# Design review: a minibinder against Nocardia PqqD

The target was pyrroloquinoline quinone biosynthesis protein D (PqqD) from Nocardia, or possibly one domain of it.

Target sequence: MTVSEASVPRLRAGVRLARDAARGDLALLPEGVVVLNDTAAAVLALCDGSSSVGRIVERLAAEYDGVRMTDVSELLERLARRRVVALDG

Starting design: PETKKEFNFPWDDIQEITPEEFFERFLKEAAKANPESQKEIEELYREYKQGGADTLYKLLKLIQ

The starting design was a 64-residue minibinder with a long N-terminal loop, a short strand and three helices. It had no reliably predicted position on the target. All structures and binding effects here were computed rather than measured. Each trial mutated the best design so far, called the reference, and was compared with it.

## The binder's helices and loops

Trial 1 combined Phe26Leu, Tyr48Arg, Gly52Ser and Tyr57Ile, and ranked about the same as the start. The mutations covered all three helices and a loop, but neither design docked convincingly, leaving no contacts to compare.

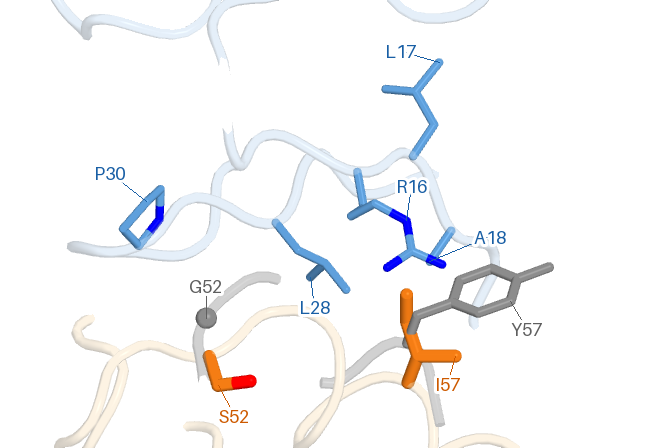
Tyr57Ile and Gly52Ser near target Arg16, Ala18 and Leu28, with old side chains gray, new ones orange and target residues blue. The close-ups each come from a single predicted structure, whose polar contacts are dashed; the text counts only contacts that most of the models share.

Trial 2, Trp11Phe with Pro19Phe, left predicted binding essentially unchanged. With a smaller aromatic ring in the loop and a new one in the first helix, the binder's placement remained uncertain.

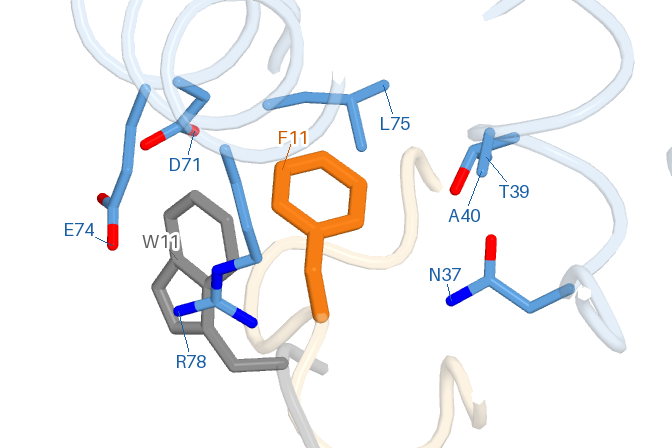
Trp11Phe with target Glu74, Leu75 and Arg78.

Trial 3 introduced Glu6Val, Asn8Asp, Phe22Trp and Tyr48Leu, and ranked worse. It moved a negative charge along the loop and resized two helical side chains, but there were no dependable contacts to explain the decline. The start remained the reference.

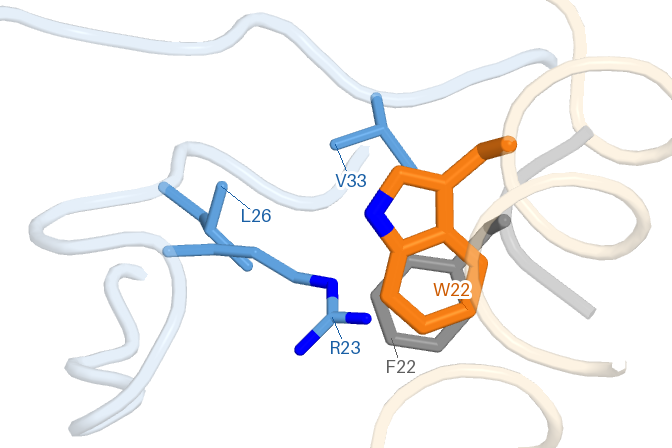
Phe22Trp with target Arg23, Leu26 and Val33.

## The N-terminal loop and the target surface around Tyr64

In trial 4, Lys5Pro, Pro10Tyr and Arg25Gln gave a design predicted to bind more tightly, which became the reference. A defined pose emerged. Binder Pro5 rested against target Tyr64 and formed a backbone hydrogen bond with target Asp65. Binder Gln25 hydrogen-bonded to target Arg23, while binder Tyr10 only grazed target Asn37.

Relocating the proline may have shaped the loop to follow the target's backbone, and removing binder Arg25 may have relieved repulsion from target Arg23. The trial could not separate these effects.

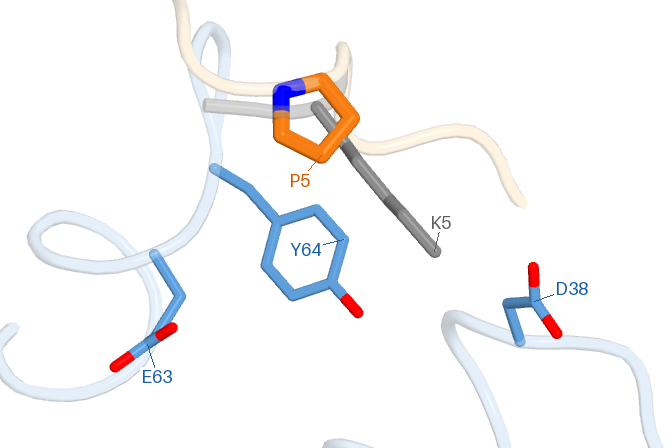
Lys5Pro with target Asp38, Glu63 and Tyr64.

Trial 5, comprising Phe7Asn, Asp12Gly and Leu60His, was computed to be unfavorable, and the pose became uncertain. Binder Phe7 had filled a largely hydrophobic pocket of target Thr39, Val43, Leu60, Tyr64, Val67 and Val72, where a small, polar asparagine would probably fit poorly. Binder Leu60 had touched target Asp20, Leu26 and Leu28, so its replacement might also have mattered. Binder Asp12 had lacked a consistent partner.

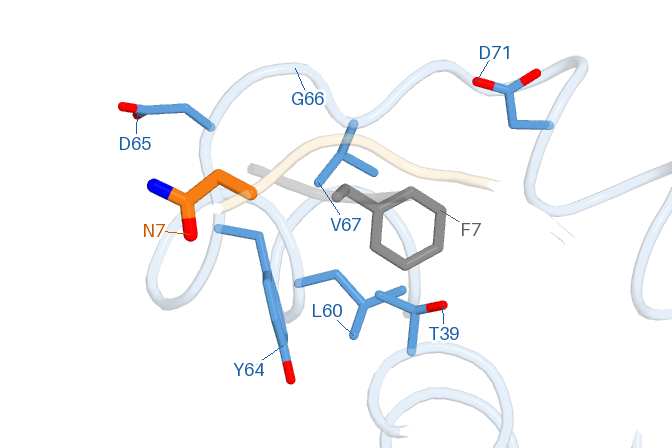
Phe7Asn, laid onto the reference pose, with target Thr39, Leu60, Tyr64 and Val67.

## The binder's strand and its flanking contacts

Trial 6 paired Ile14Phe with Leu60His, and predicted binding was weaker. In the reference, binder Ile14 lay against target Leu36 and Asn37, and binder Leu60 met the patch around target Leu28. The variant could not be placed reliably, so it was unclear whether the bulkier strand or the more polar helix was responsible.

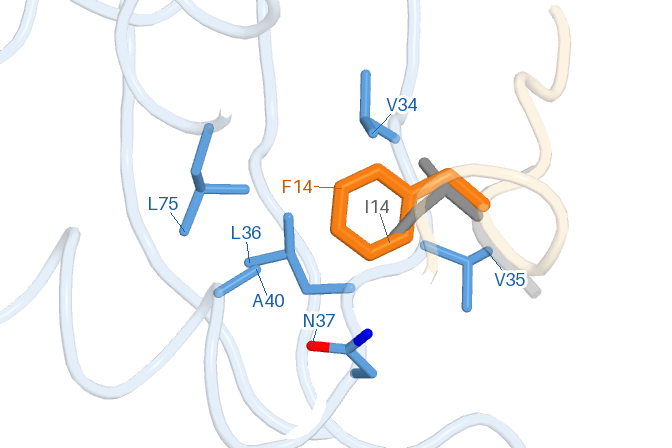
Ile14Phe with target Val34, Leu36, Asn37 and Leu75.

Trial 7, Trp11Phe with Asp12Gly, ranked worse and gave no settled pose. Binder Trp11 had covered target Arg78, Leu79 and Arg82. A smaller ring may have covered that surface less well in this design, or the neighboring glycine may have loosened the loop.

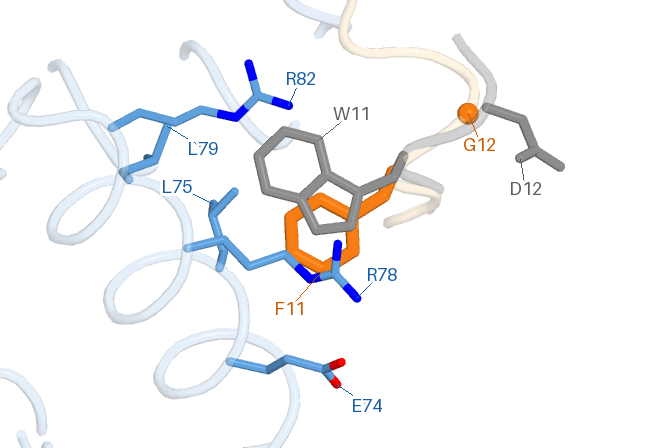
Trp11Phe and Asp12Gly with target Arg78, Leu79 and Arg82.

Trial 8 made Pro5Glu, Ile14Leu and Glu29Met, and the variant was predicted to bind far more weakly. Its docking was unresolved. It lacked the proline that had met target Tyr64, reshaped the side chain beside target Leu36, and removed the charge that had paired binder Glu29 with target Arg23. The new glutamate may also have been repelled by target Asp65.

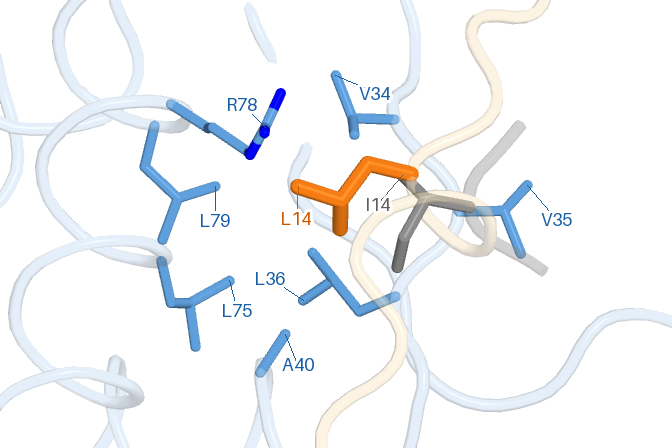
Ile14Leu with target Val34, Leu36, Leu75 and Leu79.

In trial 9, Phe9Leu and Ile14Val were computed to be unfavorable together. Binder Phe9 had contacted target Ala40 and Leu75, near where binder Ile14 met target Leu36. Shrinking both may have left this hydrophobic region underfilled, although no trustworthy pose was available to confirm it.

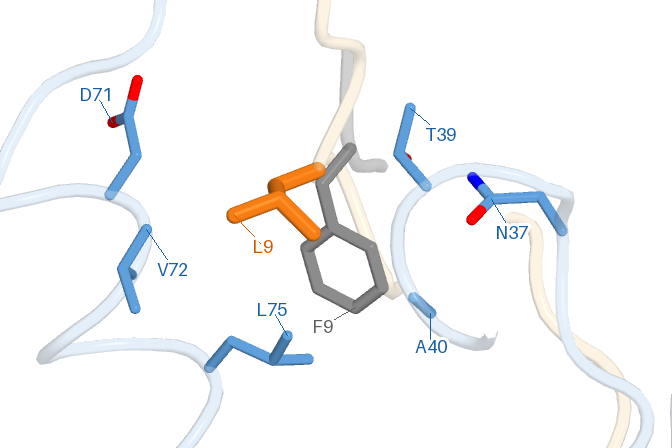
Phe9Leu with target Ala40, Val72 and Leu75.

Trial 10 combined Lys4Ala, Phe22Ser and Tyr57Phe, and ranked far worse, with no clear placement. Binder Lys4 had formed a salt bridge with target Asp65 and a hydrogen bond to the backbone of target Ala61. Binder Phe22 had covered target Val33, and binder Tyr57 had leaned on target Arg16, Ala18 and Leu28. Losing a charge and an entire ring plausibly cost more than losing a hydroxyl, but none was tested alone.

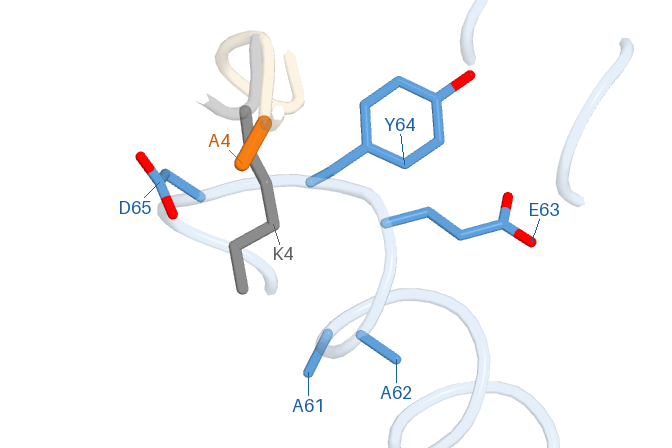
Lys4Ala with target Ala61, Glu63, Tyr64 and Asp65.

Trial 11 brought together Trp11Phe, Gln15Thr and Phe26Ala, and predicted binding was stronger, so all three entered the reference. Binder Phe11 lay against target Glu74, Leu75 and Arg78, about a helical turn from the tryptophan's former site. Binder Thr15 kept the backbone hydrogen bond to target Val35, while binder Ala26 gave up the contact with target Arg23. Elsewhere, binder Phe9 moved from target Leu75 to Asp71, and binder Leu56 reached target Gly32.

Threonine favors strands and may have steadied the pairing with the target, but the contacts did not single out a cause.

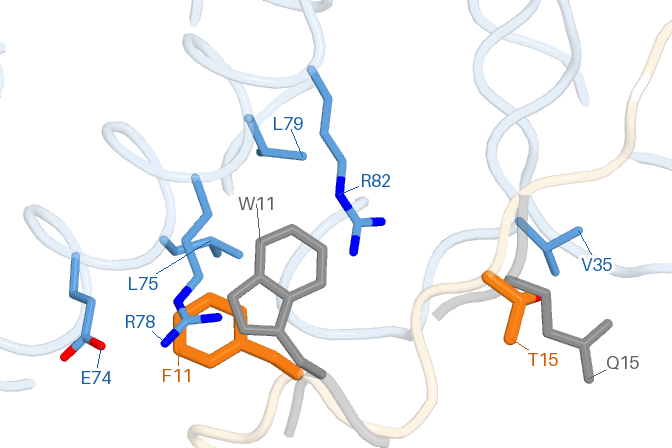
Trp11Phe and Gln15Thr with target Val35, Glu74, Leu75 and Arg78.

## The target's Tyr64 pocket and Arg23 patch

Trial 12, Phe7Gln with Glu29Asp, was computed to be strongly unfavorable, and the binder lost its defined position. Glutamine offered a polar amide to the pocket lined by target Val43, Tyr64, Val67 and Val72, probably a poor substitute for the ring. Aspartate kept the charge that had engaged target Arg23, but with a shorter reach.

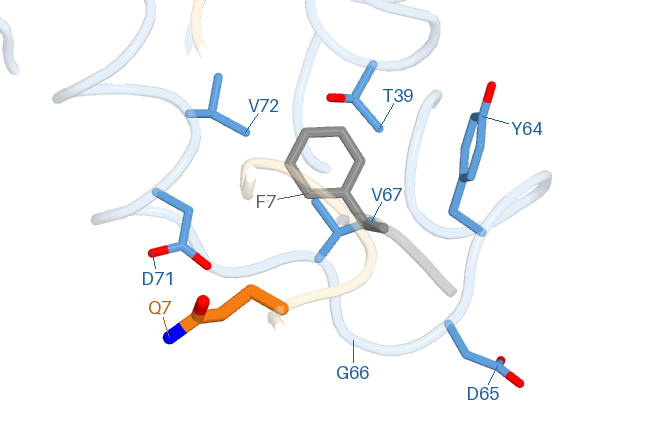
Phe7Gln, laid onto the reference pose, with target Tyr64, Val67 and Val72.

Trial 13 paired Phe7Asn with Phe22Tyr and ranked worse. The pose shifted: binder Asn7 made no lasting contact, and binder Phe9 moved onto target Thr39, Val43 and Val72. That a second phenylalanine occupied part of the vacated pocket suggested a preference for a hydrophobic ring there. Binder Lys4 lost its contacts with target Ala61, Glu63 and Tyr64. Binder Tyr22 added a hydrogen bond to target Asp20 and contact with target Leu26, apparently too little to compensate.

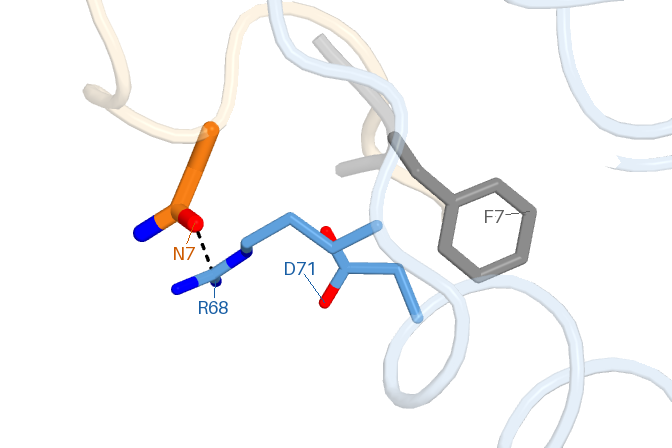
Phe7Asn, with the reference binder laid onto the new pose, beside target Arg68 and Asp71.

## The target's sheet and C-terminal helix

Trial 14 introduced Asp12Gly, Asp13Gly, Ile14Phe and Leu60His, and the design was predicted to bind more tightly, becoming the reference. Where binder Ile14 had only skimmed the surface, Phe14 nestled among target Val34, Leu36, Leu75, Arg78, Leu79 and Arg82. Binder Gly13 formed a backbone hydrogen bond with target Asn37, and binder Gly12 brushed the helix as binder Phe11 left target Glu74 and Leu75. Binder His60 hydrogen-bonded to target Asp20.

Ile14Phe and Leu60His had ranked worse in trial 6, so their effect appeared to depend on the surrounding sequence. The flexible glycines may have let the ring settle between the target's strand and helix.

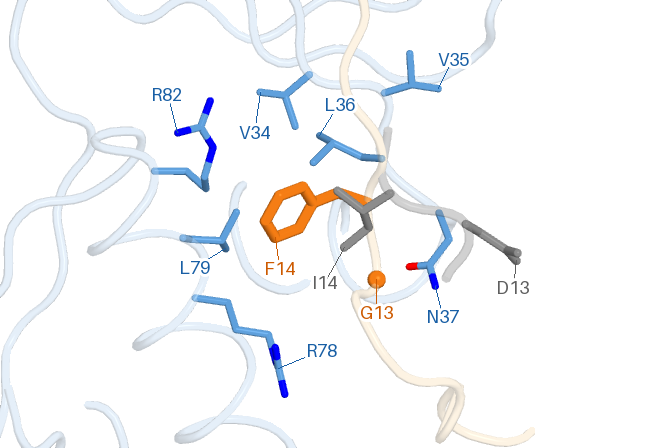
Ile14Phe and Asp13Gly with target Val34, Leu36, Asn37, Arg78 and Leu79.

In trial 15, Phe9Trp, Gly12Asp and Tyr57Val made predicted binding far weaker. Binder Trp9 extended beyond target Asp71 to Thr39, Glu74, Leu75 and Arg78, but binder Asp12 found no stable partner and binder Val57 no longer reached target Leu28. The hydrogen bonds from binder Gly13 to target Asn37 and from binder His60 to target Asp20 disappeared, as did the salt bridge from binder Asp54 to target Arg16. These scattered losses seemed to outweigh the larger ring's added contact.

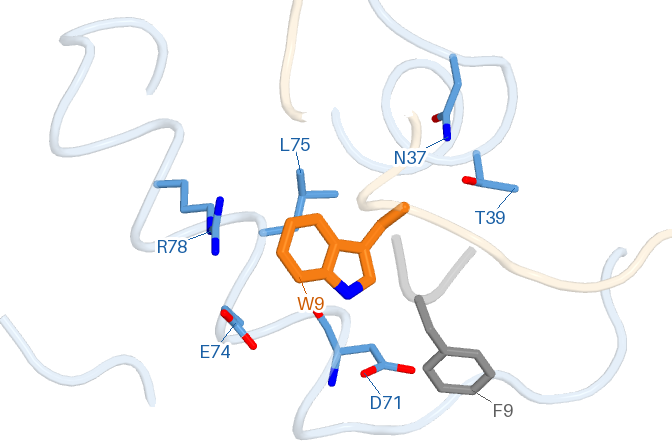
Phe9Trp, with the reference binder laid onto the new pose, beside target Thr39, Asp71 and Leu75.

Trial 16, Glu16Leu with His60Phe, ranked far worse. Binder Leu16 gained contact with target Val34 but lost the salt bridge to target Arg82. Binder Phe60 spread onto target Arg19 and Leu26 but could not hydrogen-bond to target Asp20, and binder Gln64 lost its hydrogen bonds to target Asp20 and Ala21. Covering charged groups while removing their polar partners probably cost more than the extra packing returned.

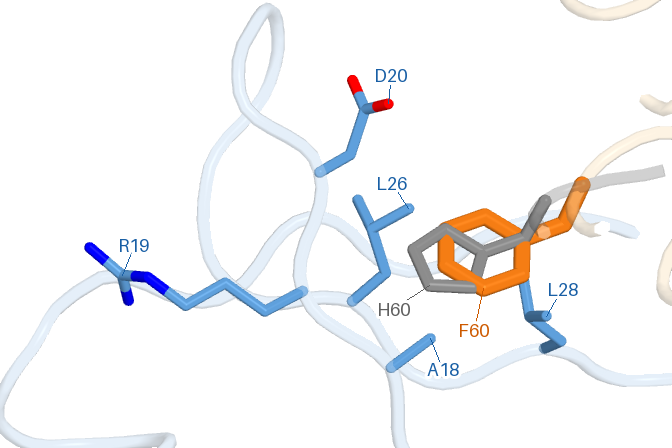
His60Phe with target Ala18, Asp20, Leu26 and Leu28.

## The surfaces around target Asp71 and Val33

Trial 17 combined Phe9His, Phe22Met and Leu56Arg, and was computed to be strongly unfavorable. In the reference, binder Phe9 touched target Asp71, binder Phe22 lay on target Arg23 and Val33, and binder Leu56 met target Glu31 and Gly32. Losing the flat ring over Val33, or crowding the target's turn with arginine, could have hurt, but the variant's pose was too uncertain to tell.

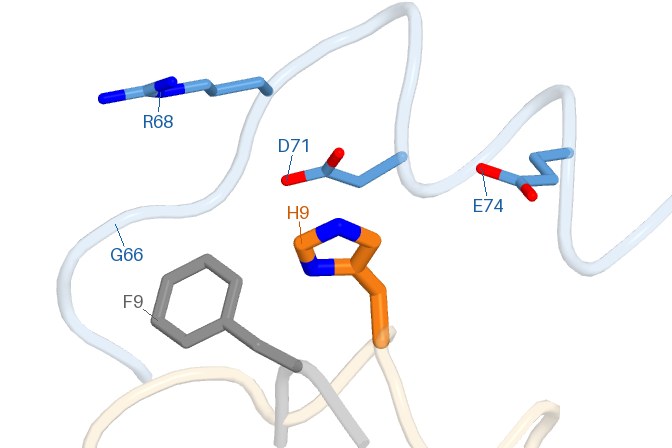
Phe9His with target Arg68, Asp71 and Glu74.

Trial 18 paired Phe9Asn with Phe22Tyr, and predicted binding was stronger, so both were kept. Binder Asn9 only lightly touched target Asp71 and Leu75, while binder Tyr22 retained target Arg23 and Val33 and added Leu28. Binder Phe7 traded target Leu60 for Asp71, and binder His60 lost its hold on target Asp20, showing that this hydrogen bond was dispensable in the model.

A small polar residue may have suited the acidic rim, and tyrosine may have fitted the sheet better. Neither was isolated, and Phe22Tyr had ranked worse when accompanied by Phe7Asn.

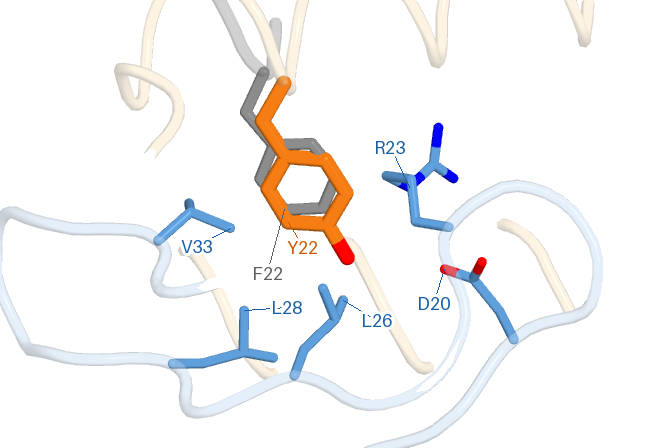
Phe22Tyr with target Arg23, Leu28 and Val33.

## The whole interface

The trial 18 design was the best overall and ranked far better than the start, with a confidently predicted interface. It carried the mutations of trials 4, 11, 14 and 18.

Final design: PETKPEFNNYFGGFTEITPEEYFEQALKEAAKANPESQKEIEELYREYKQGGADTLYKLHKLIQ

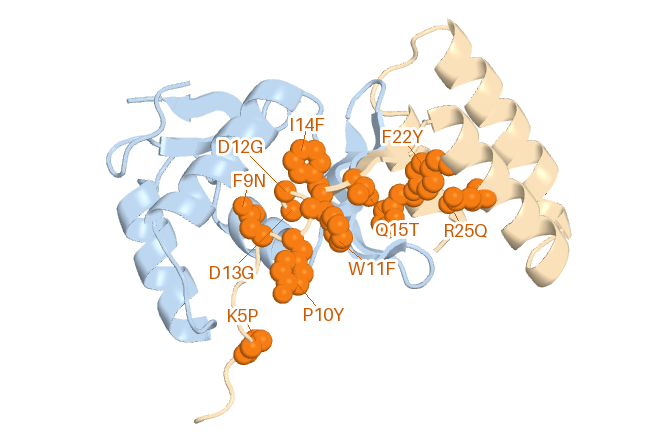
The final complex, with the target pale blue, the binder pale orange and side chains that differ from the start as orange spheres.

The predictions favored two aromatic anchors: binder Phe7 in the pocket around target Val43, Tyr64 and Val72, and binder Phe14 among target Val34, Leu36, Leu75 and Leu79. Backbone hydrogen bonds aligned them, joining binder Pro5 and Phe7 to target Asp65, and binder Gly13, Thr15 and Ile17 to target Asn37, Val35 and Val33. The best-ranked loop had proline at position 5, a small polar residue at 9 and glycines at 12 and 13. Binder Tyr22, Tyr57 and His60 supplied rings with polar groups around target Leu28.

At the edges, the predictions favored complementary charges: binder Lys4 with target Asp65, and binder Glu16, Glu29 and Asp54 with target Arg82, Arg23 and Arg16, respectively. They disfavored designs with a polar residue at binder position 7, no ring at 22 or 57, no charge at 4 or 29, or hydrophobic replacements at both 16 and 60. Because every trial combined mutations, these preferences were inferred from groups of changes, and some held only in a particular sequence context.